# Mutating a minibinder against a Tenacibaculum peptidase C39-like protein

The starting design was a helical, 63-residue minibinder that sat against a loop-rich face of its target, a peptidase C39-like protein from Tenacibaculum. All structures here were computed, so every effect on binding is a prediction rather than a measurement.

Target sequence: MKTTEFKAQPYLSKKCGQTCLAMITGKSIEEICKELGKEYYTNIVNDLQAYLEENGYKTLLSNGSFEVKNVPNNSIIRLEKLDESGHFIIKNEIGKIYDPNIGIVEKYMNDTKITHYLNFVKVQKKTTQ

Starting binder: SLEAAVEAILEKAQPQVRENVRKLLEAVRQGKVTPDVKSHIRQLYRALFGPDAAREFLDPLLQ

Folding the sequences together gives this model.
Amino acid sequence: MKTTEFKAQPYLSKKCGQTCLAMITGKSIEEICKELGKEYYTNIVNDLQAYLEENGYKTLLSNGSFEVKNVPNNSIIRLEKLDESGHFIIKNEIGKIYDPNIGIVEKYMNDTKITHYLNFVKVQKKTTQ
Amino acid sequence: SLEAAVEAILEKAQPQVRENVRKLLEAVRQGKVTPDVKSHIRQLYRALFGPDAAREFLDPLLQ
Repeated sequence: MKTTEFKAQPYLSKKCGQTCLAMITGKSIEEICKELGKEYYTNIVNDLQAYLEENGYKTLLSNGSFEVKNVPNNSIIRLEKLDESGHFIIKNEIGKIYDPNIGIVEKYMNDTKITHYLNFVKVQKKTTQ
Repeated sequence: SLEAAVEAILEKAQPQVRENVRKLLEAVRQGKVTPDVKSHIRQLYRALFGPDAAREFLDPLLQ
């Protein structure tokens, strides 16, 4: 099965969350921003989780202190940066890390604290019948 | 130098993000080192070279 295609966030954008959603759904970053009504900064509950659940995914949000190896595949991961702001990355379906800022990583070398993960599973779209 | 640090990032950068790193390098060469530019340089340097190297070699350059 073909893996999710990597997308980089735009230069100096604060669109790491929107970029993660774009990679997961296959939509463009611009389309995600329009649908969220936000051009930068996203909240993992109000924006990322809500968007995925409205768009055909079932999710499980976990908060705490985690190591990458303990995060399930198919998860958005929130990293807390040194300035306490968040950064969003994906652990994909085969365990590779897609970081919108630095690229595709086999192993995450960074000891940055993981504060949340949002596990997602694509489900059958809501019935139109 | 900060320029040399960003050049090192560019040499290790994956193709998918290399254009963004080139833009960081140009901003440094023009003396346009805003807080956002510093933040992105730090993220990349930490990810590529590790947090200890970033603290020892990069952070002093971002003063």

In a binder loop, Q14 hydrogen-bonded to the backbone of target I104, while Q16 and V17 leaned on target F6. From helix 2, N20, K23 and L24 gathered around target Y11. Along helix 3, V37 and H40 met target L12, Q43 hydrogen-bonded to target N101, and L44 and A47 rested against target I102. Binder D36 and R46 formed salt bridges with target K14 and D111, respectively.

Each mutant was made from, and compared with, the best design up to that point, called the baseline.

## K23H

Given K23H, the binder was predicted to bind about as well as before. Like lysine, histidine at this helix 2 position lay against target Y11 and hydrogen-bonded to it through the binder's backbone. That bond needs no particular side chain, which may explain the tolerance. K23 stayed.

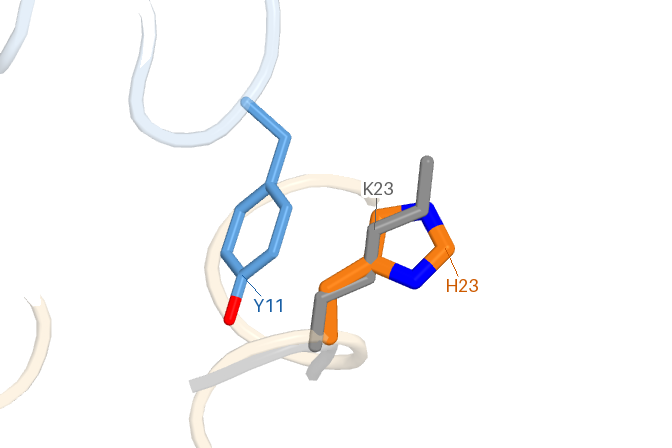
K23H beside target Y11, with the old side chain in gray, the new one in orange and the target in blue. Throughout, dashed lines are the polar contacts of just the one model drawn; the discussion ignores those that don't recur across predictions.

## V17A

With V17A, predicted affinity fell. The loop valine had touched target F6 and I102, whereas alanine could not be placed reliably. A lone methyl group was probably too small to bridge those hydrophobic side chains, and V17 was kept.

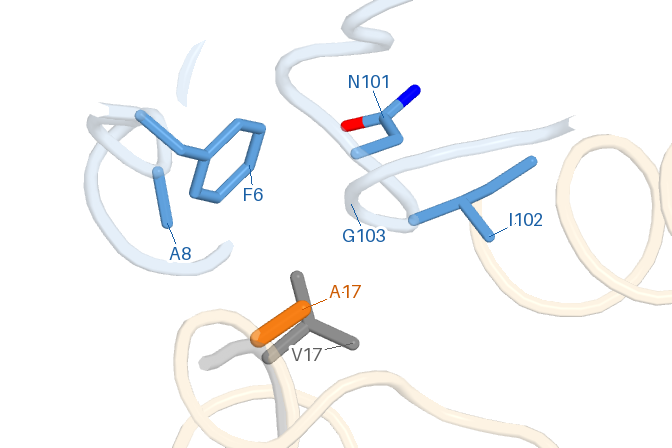
V17A with target F6, A8 and I102.

## Q43Y

Once Q43Y was introduced, binding was expected to increase over the baseline. Glutamine on helix 3 had only hydrogen-bonded to target N101. Tyrosine nestled among target K81, H87, D99, N101 and I102, with hydrogen bonds to H87 and D99. A broad ring tipped with a hydroxyl seemed well suited to this partly polar site.

Binder V37 lost target L12, and binder L44 shifted from target I102 to N101. This mutant became the baseline.

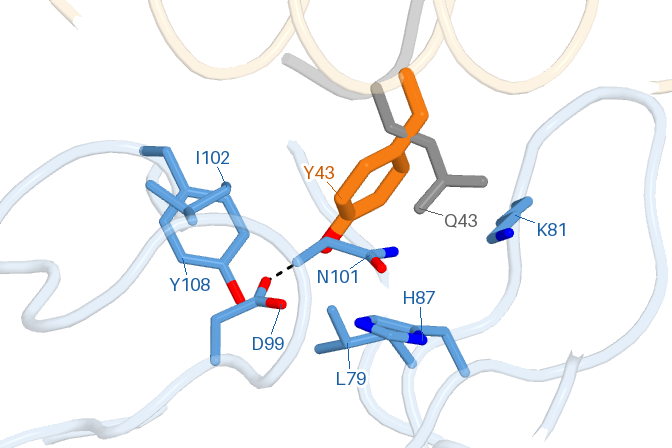
Q43Y among target K81, H87, D99, N101 and I102.

## Q14P/S39H/A47Q

The modelled grip of Q14P/S39H/A47Q was looser than the baseline's. Proline in the loop touched target I102 but gave up glutamine's contact with target G103 and its bond to the I104 backbone. On helix 3, H39 only grazed target D83, and Q47 added target Y108 to alanine's contact with I102.

The lost hydrogen bond was a plausible cost, but no mutation here was tested alone. None was kept.

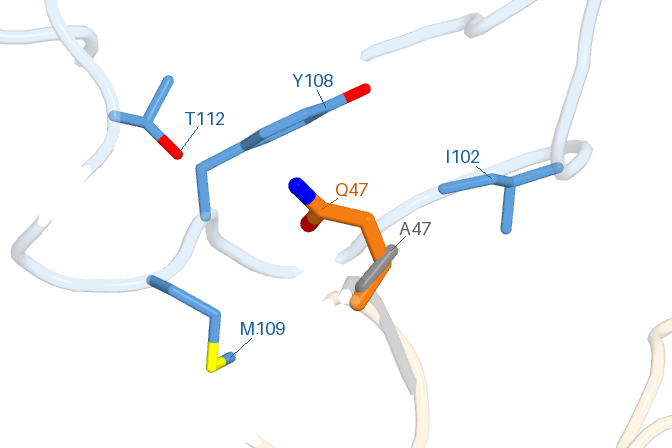
A47Q with target I102, Y108 and M109.

## H40A/L44H/R46Q

With H40A/L44H/R46Q on helix 3, the binder was predicted to bind far better. H40 had contacted target L12 and N101, while alanine merely brushed L12. H44 lay against target I102, where leucine had been meeting N101. Q46 traded arginine's salt bridge with target D111 for contact with M109 and N110, hydrogen-bonding to both the backbone and side chain of N110.

Binder Y43 and A47 also reached target M109, and binder N20 bonded to the backbone of target Y11. An amide can both donate and accept hydrogen bonds, which may have suited the N110 loop, but the gain belonged to the whole set. All three mutations were carried forward.

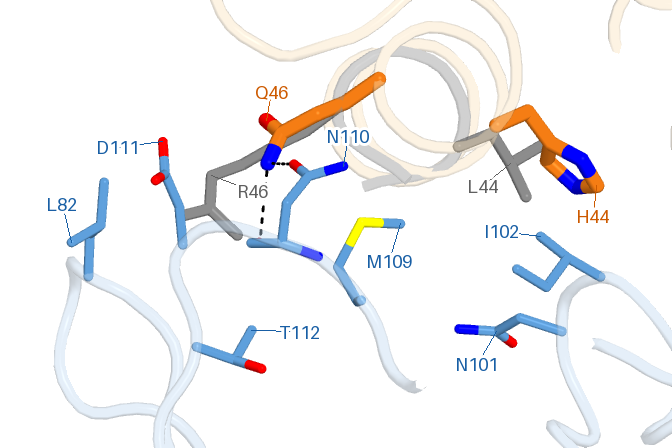
R46Q and L44H with target I102, M109, N110 and D111.

## A40L

Modifying the binder with A40L sent its predicted affinity sharply down. Alanine had scarcely met target L12, whereas leucine pressed against target Y11 and N101. Binder H44 gained a bond to the target N101 backbone, but binder N20 and Q46 lost theirs to the backbones of target Y11 and N110, and Q46 also left target M109. The extra bulk may have nudged helix 3 out of position, so A40 remained.

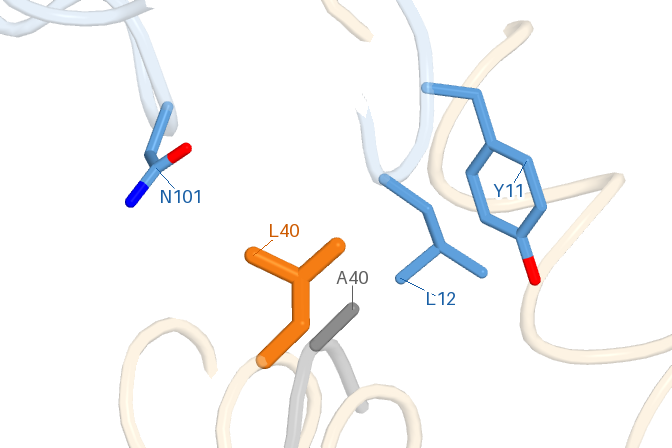
A40L with target Y11, L12 and N101.

## Q16V/Y43Q/Q46R

For Q16V/Y43Q/Q46R, binding was expected to drop far below the baseline. V16 preserved the loop's contact with target F6. Q43 exchanged tyrosine's broad network for a hydrogen bond to target N101, and R46 regained the salt bridge with target D111 while losing the bonds to N110. The reversions on helix 3 looked the likelier cause, though they were not separated from Q16V. The mutant was dropped.

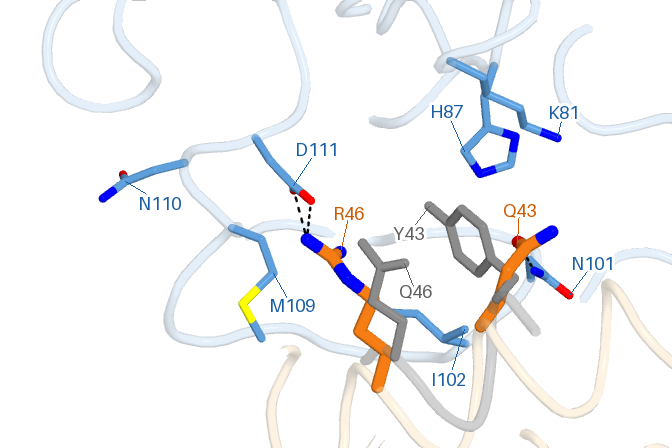
Y43Q and Q46R with target H87, N101, N110 and D111.

## K23F/H44W/P51S

The K23F/H44W/P51S mutant had a much looser predicted hold on the target. F23 stayed against target Y11 without the backbone hydrogen bond, and W44 found no partner beyond target I102 despite its size. On helix 4, S51 hydrogen-bonded to target D111, replacing proline's packing against N110 and D111.

Binder Y43 and Q46 both lost target M109, suggesting a shifted fit that could not be assigned to any one mutation. The baseline stood.

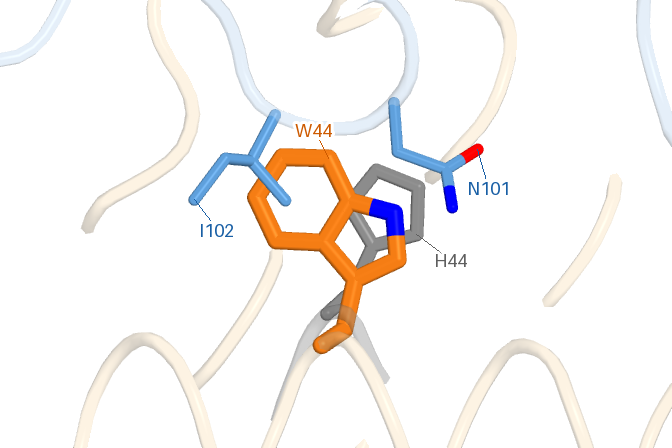
H44W beside target N101 and I102.

## K23F

Given K23F alone, the binder was predicted to bind far worse. Phenylalanine kept both the packing and the backbone bond with target Y11, so the local contacts did not explain the result. Farther away, binder Q46 lost its hold on target N110.

K23F could thus have contributed to the preceding loss, although histidine had shown that a ring could be tolerated here. K23 was retained.

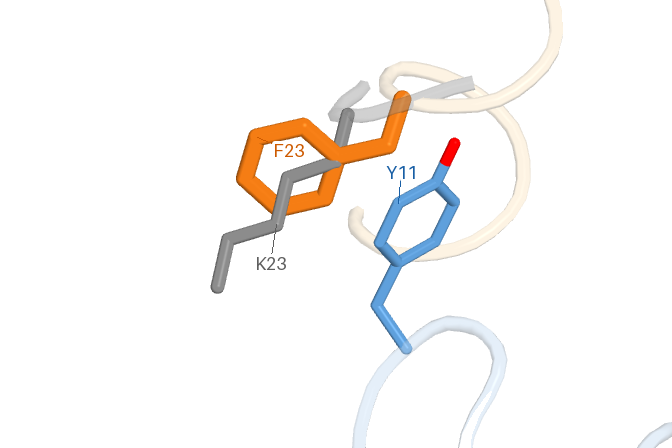
K23F next to target Y11.

## A47R

The A47R mutation lowered computed affinity steeply. Alanine had sat against target I102 and M109. Arginine kept I102, reached target Y108, bonded to the M109 backbone and formed a salt bridge with D111.

Meanwhile, binder Y43 lost target K81 and M109, and binder N20 lost its bond to the target Y11 backbone. Placing a charge beside hydrophobic residues and disturbing Y43 probably cost more than the new bonds repaid. Arginine was not kept.

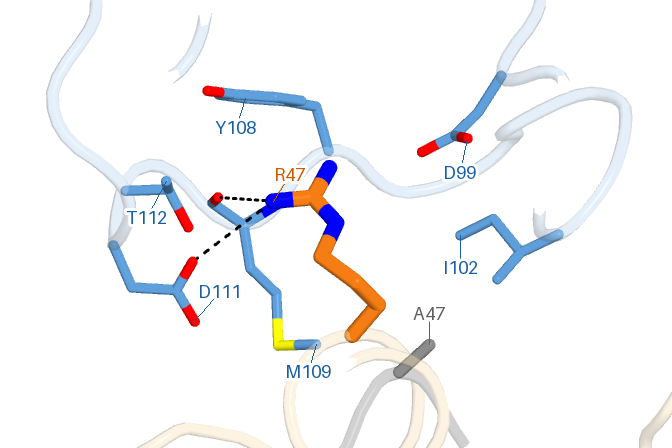
A47R with target I102, Y108, M109 and D111.

## A47Y

Once A47Y was in place, binding was expected to rise above the baseline. Tyrosine preserved alanine's contacts with target I102 and M109, extended to V105 and hydrogen-bonded to the K107 backbone. Binder V37 regained target L12, although binder N20 lost its bond to the target Y11 backbone.

Unlike arginine, the uncharged ring apparently covered this hydrophobic patch without unsettling binder Y43. A47Y joined the baseline.

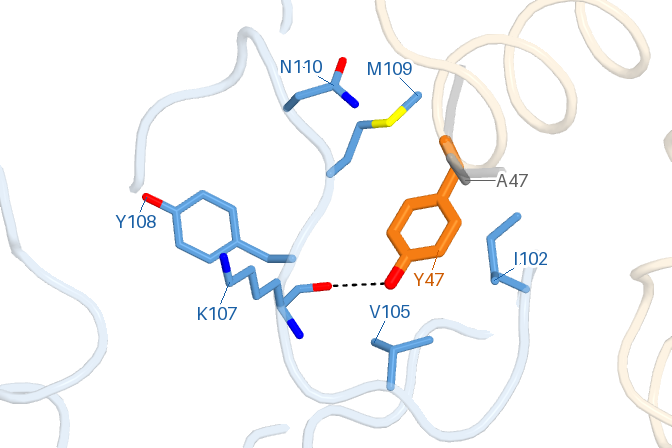
A47Y with target I102, V105, K107 and M109.

## V37Y

The predicted grip of V37Y was looser than before. Valine, early in helix 3, had touched target L12. Tyrosine kept that contact and added packing and a hydrogen bond with target Y11, so the contacts offered no clear reason for the loss. Crowding near Y11 was one possibility. V37 stayed.

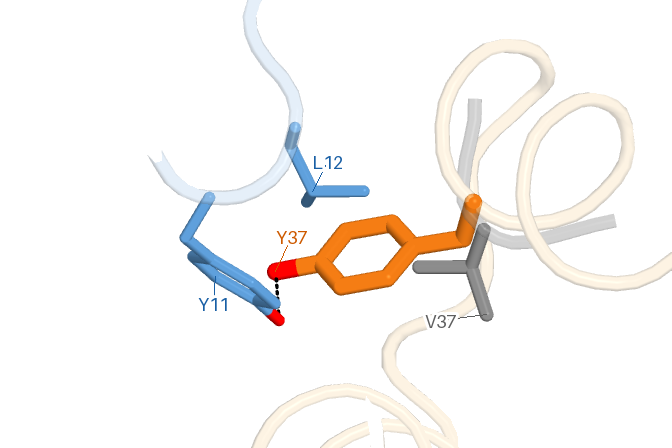
V37Y beside target Y11 and L12.

## Q14F/N20S/Y47K

With Q14F/N20S/Y47K, the binder was predicted to bind much more weakly. F14 lay against target G103 and I104 but lacked glutamine's hydrogen bond. The shorter S20 only skimmed target Q9 and Y11, losing the bond to the Q9 backbone. K47 kept target I102 but left V105, M109 and K107 for a salt bridge with D111 and a bond to T112.

Each mutation removed a bond to the target's backbone, so any of them could have mattered. All were discarded.

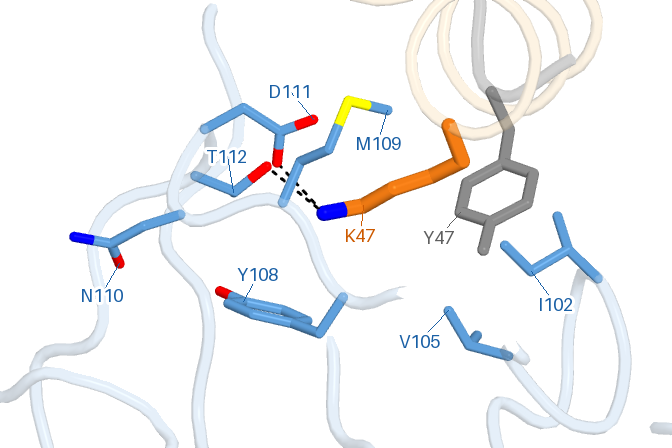
Y47K with target I102, V105, D111 and T112.

## R55K

When the binder was modified with R55K, its computed affinity held about steady. Arginine on helix 4 had made no lasting contact, and lysine hardly reached target D111. A swap that preserved charge at the edge of the interface presumably had little to disturb. R55 remained.

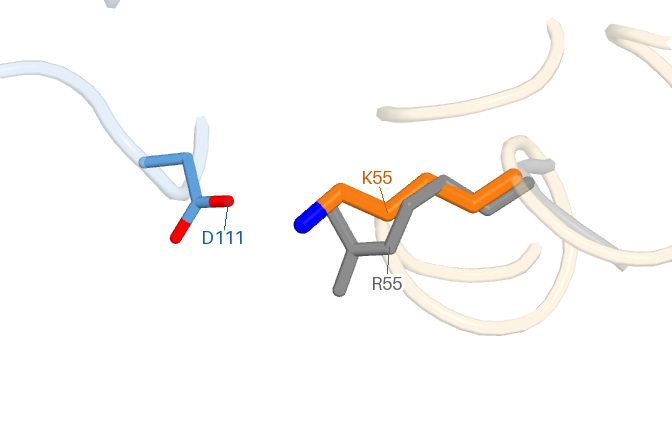
R55K near target D111.

## Y43H

For Y43H, binding was expected to decrease greatly from the baseline. Histidine still met target H87, N101 and I102 and hydrogen-bonded to K81 and N101. However, it lost tyrosine's bonds to target H87 and D99 and the contact with M109. The smaller ring probably could not span the site, and Y43 was kept.

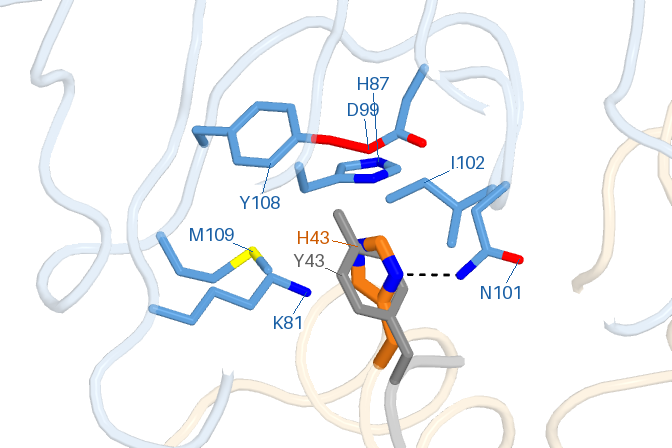
Y43H among target K81, H87, D99 and N101.

## Q46H

The Q46H mutant's modelled hold was weaker than the baseline's. Histidine kept target M109 and a hydrogen bond to N110, and it touched D111, but the backbone-mediated bonds with N110 disappeared. A rigid ring seemed less able than glutamine's flexible amide to match that loop. Q46 stayed.

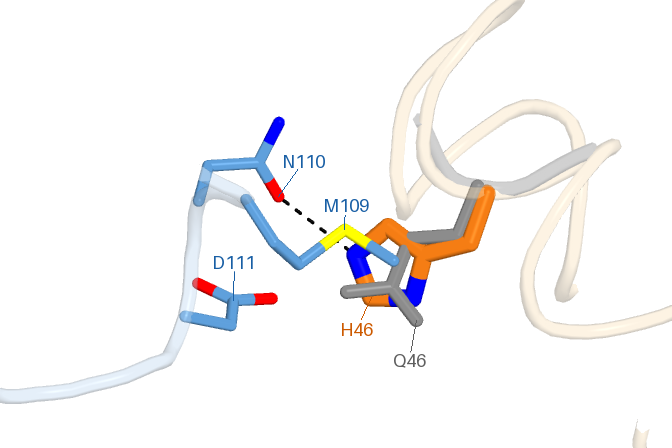
Q46H with target M109, N110 and D111.

## The final design and what the target wants

The best design carried H40A/Q43Y/L44H/R46Q/A47Y. It was predicted to bind far better than the start, and its interface was modelled with confidence.

Final binder: SLEAAVEAILEKAQPQVRENVRKLLEAVRQGKVTPDVKSAIRYHYQYLFGPDAAREFLDPLLQ

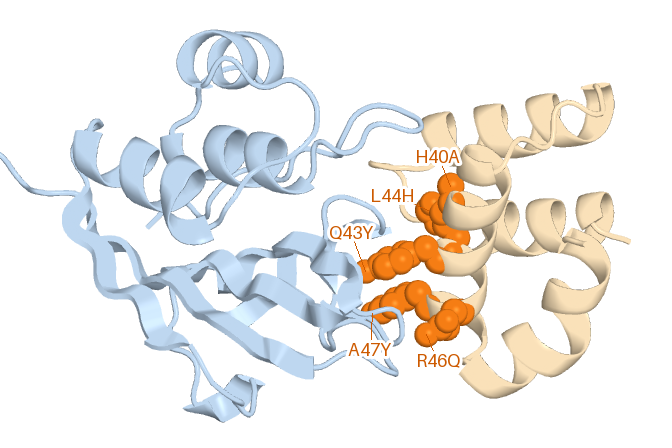
The final complex, with the target in pale blue, the binder in pale orange and side chains that differ from the start as orange spheres.

The predictions favored an interface built on binder helix 3. Tyrosine at 43 reached target H87 and D99, tyrosine at 47 covered target I102, V105 and M109, and glutamine at 46 bonded to target N110. Position 40 did better with alanine than with leucine, while H44 belonged to a favorable set but was never isolated. Elsewhere, the models favored valine at binder 17 and 37 and lysine or histidine at 23. The amides of binder Q14 and N20 looked worth keeping for their bonds to the target's backbone, though that evidence came from combined mutations.

The predictions argued against shrinking binder 17 or 43, adding bulk at 37 or 40, and placing phenylalanine at 23, histidine at 46 or a positive charge at 47. Every mutant that gained a salt bridge to target D111 was predicted to bind far worse, so this face appeared to prefer well-fitted neutral side chains on that stretch of helix 3.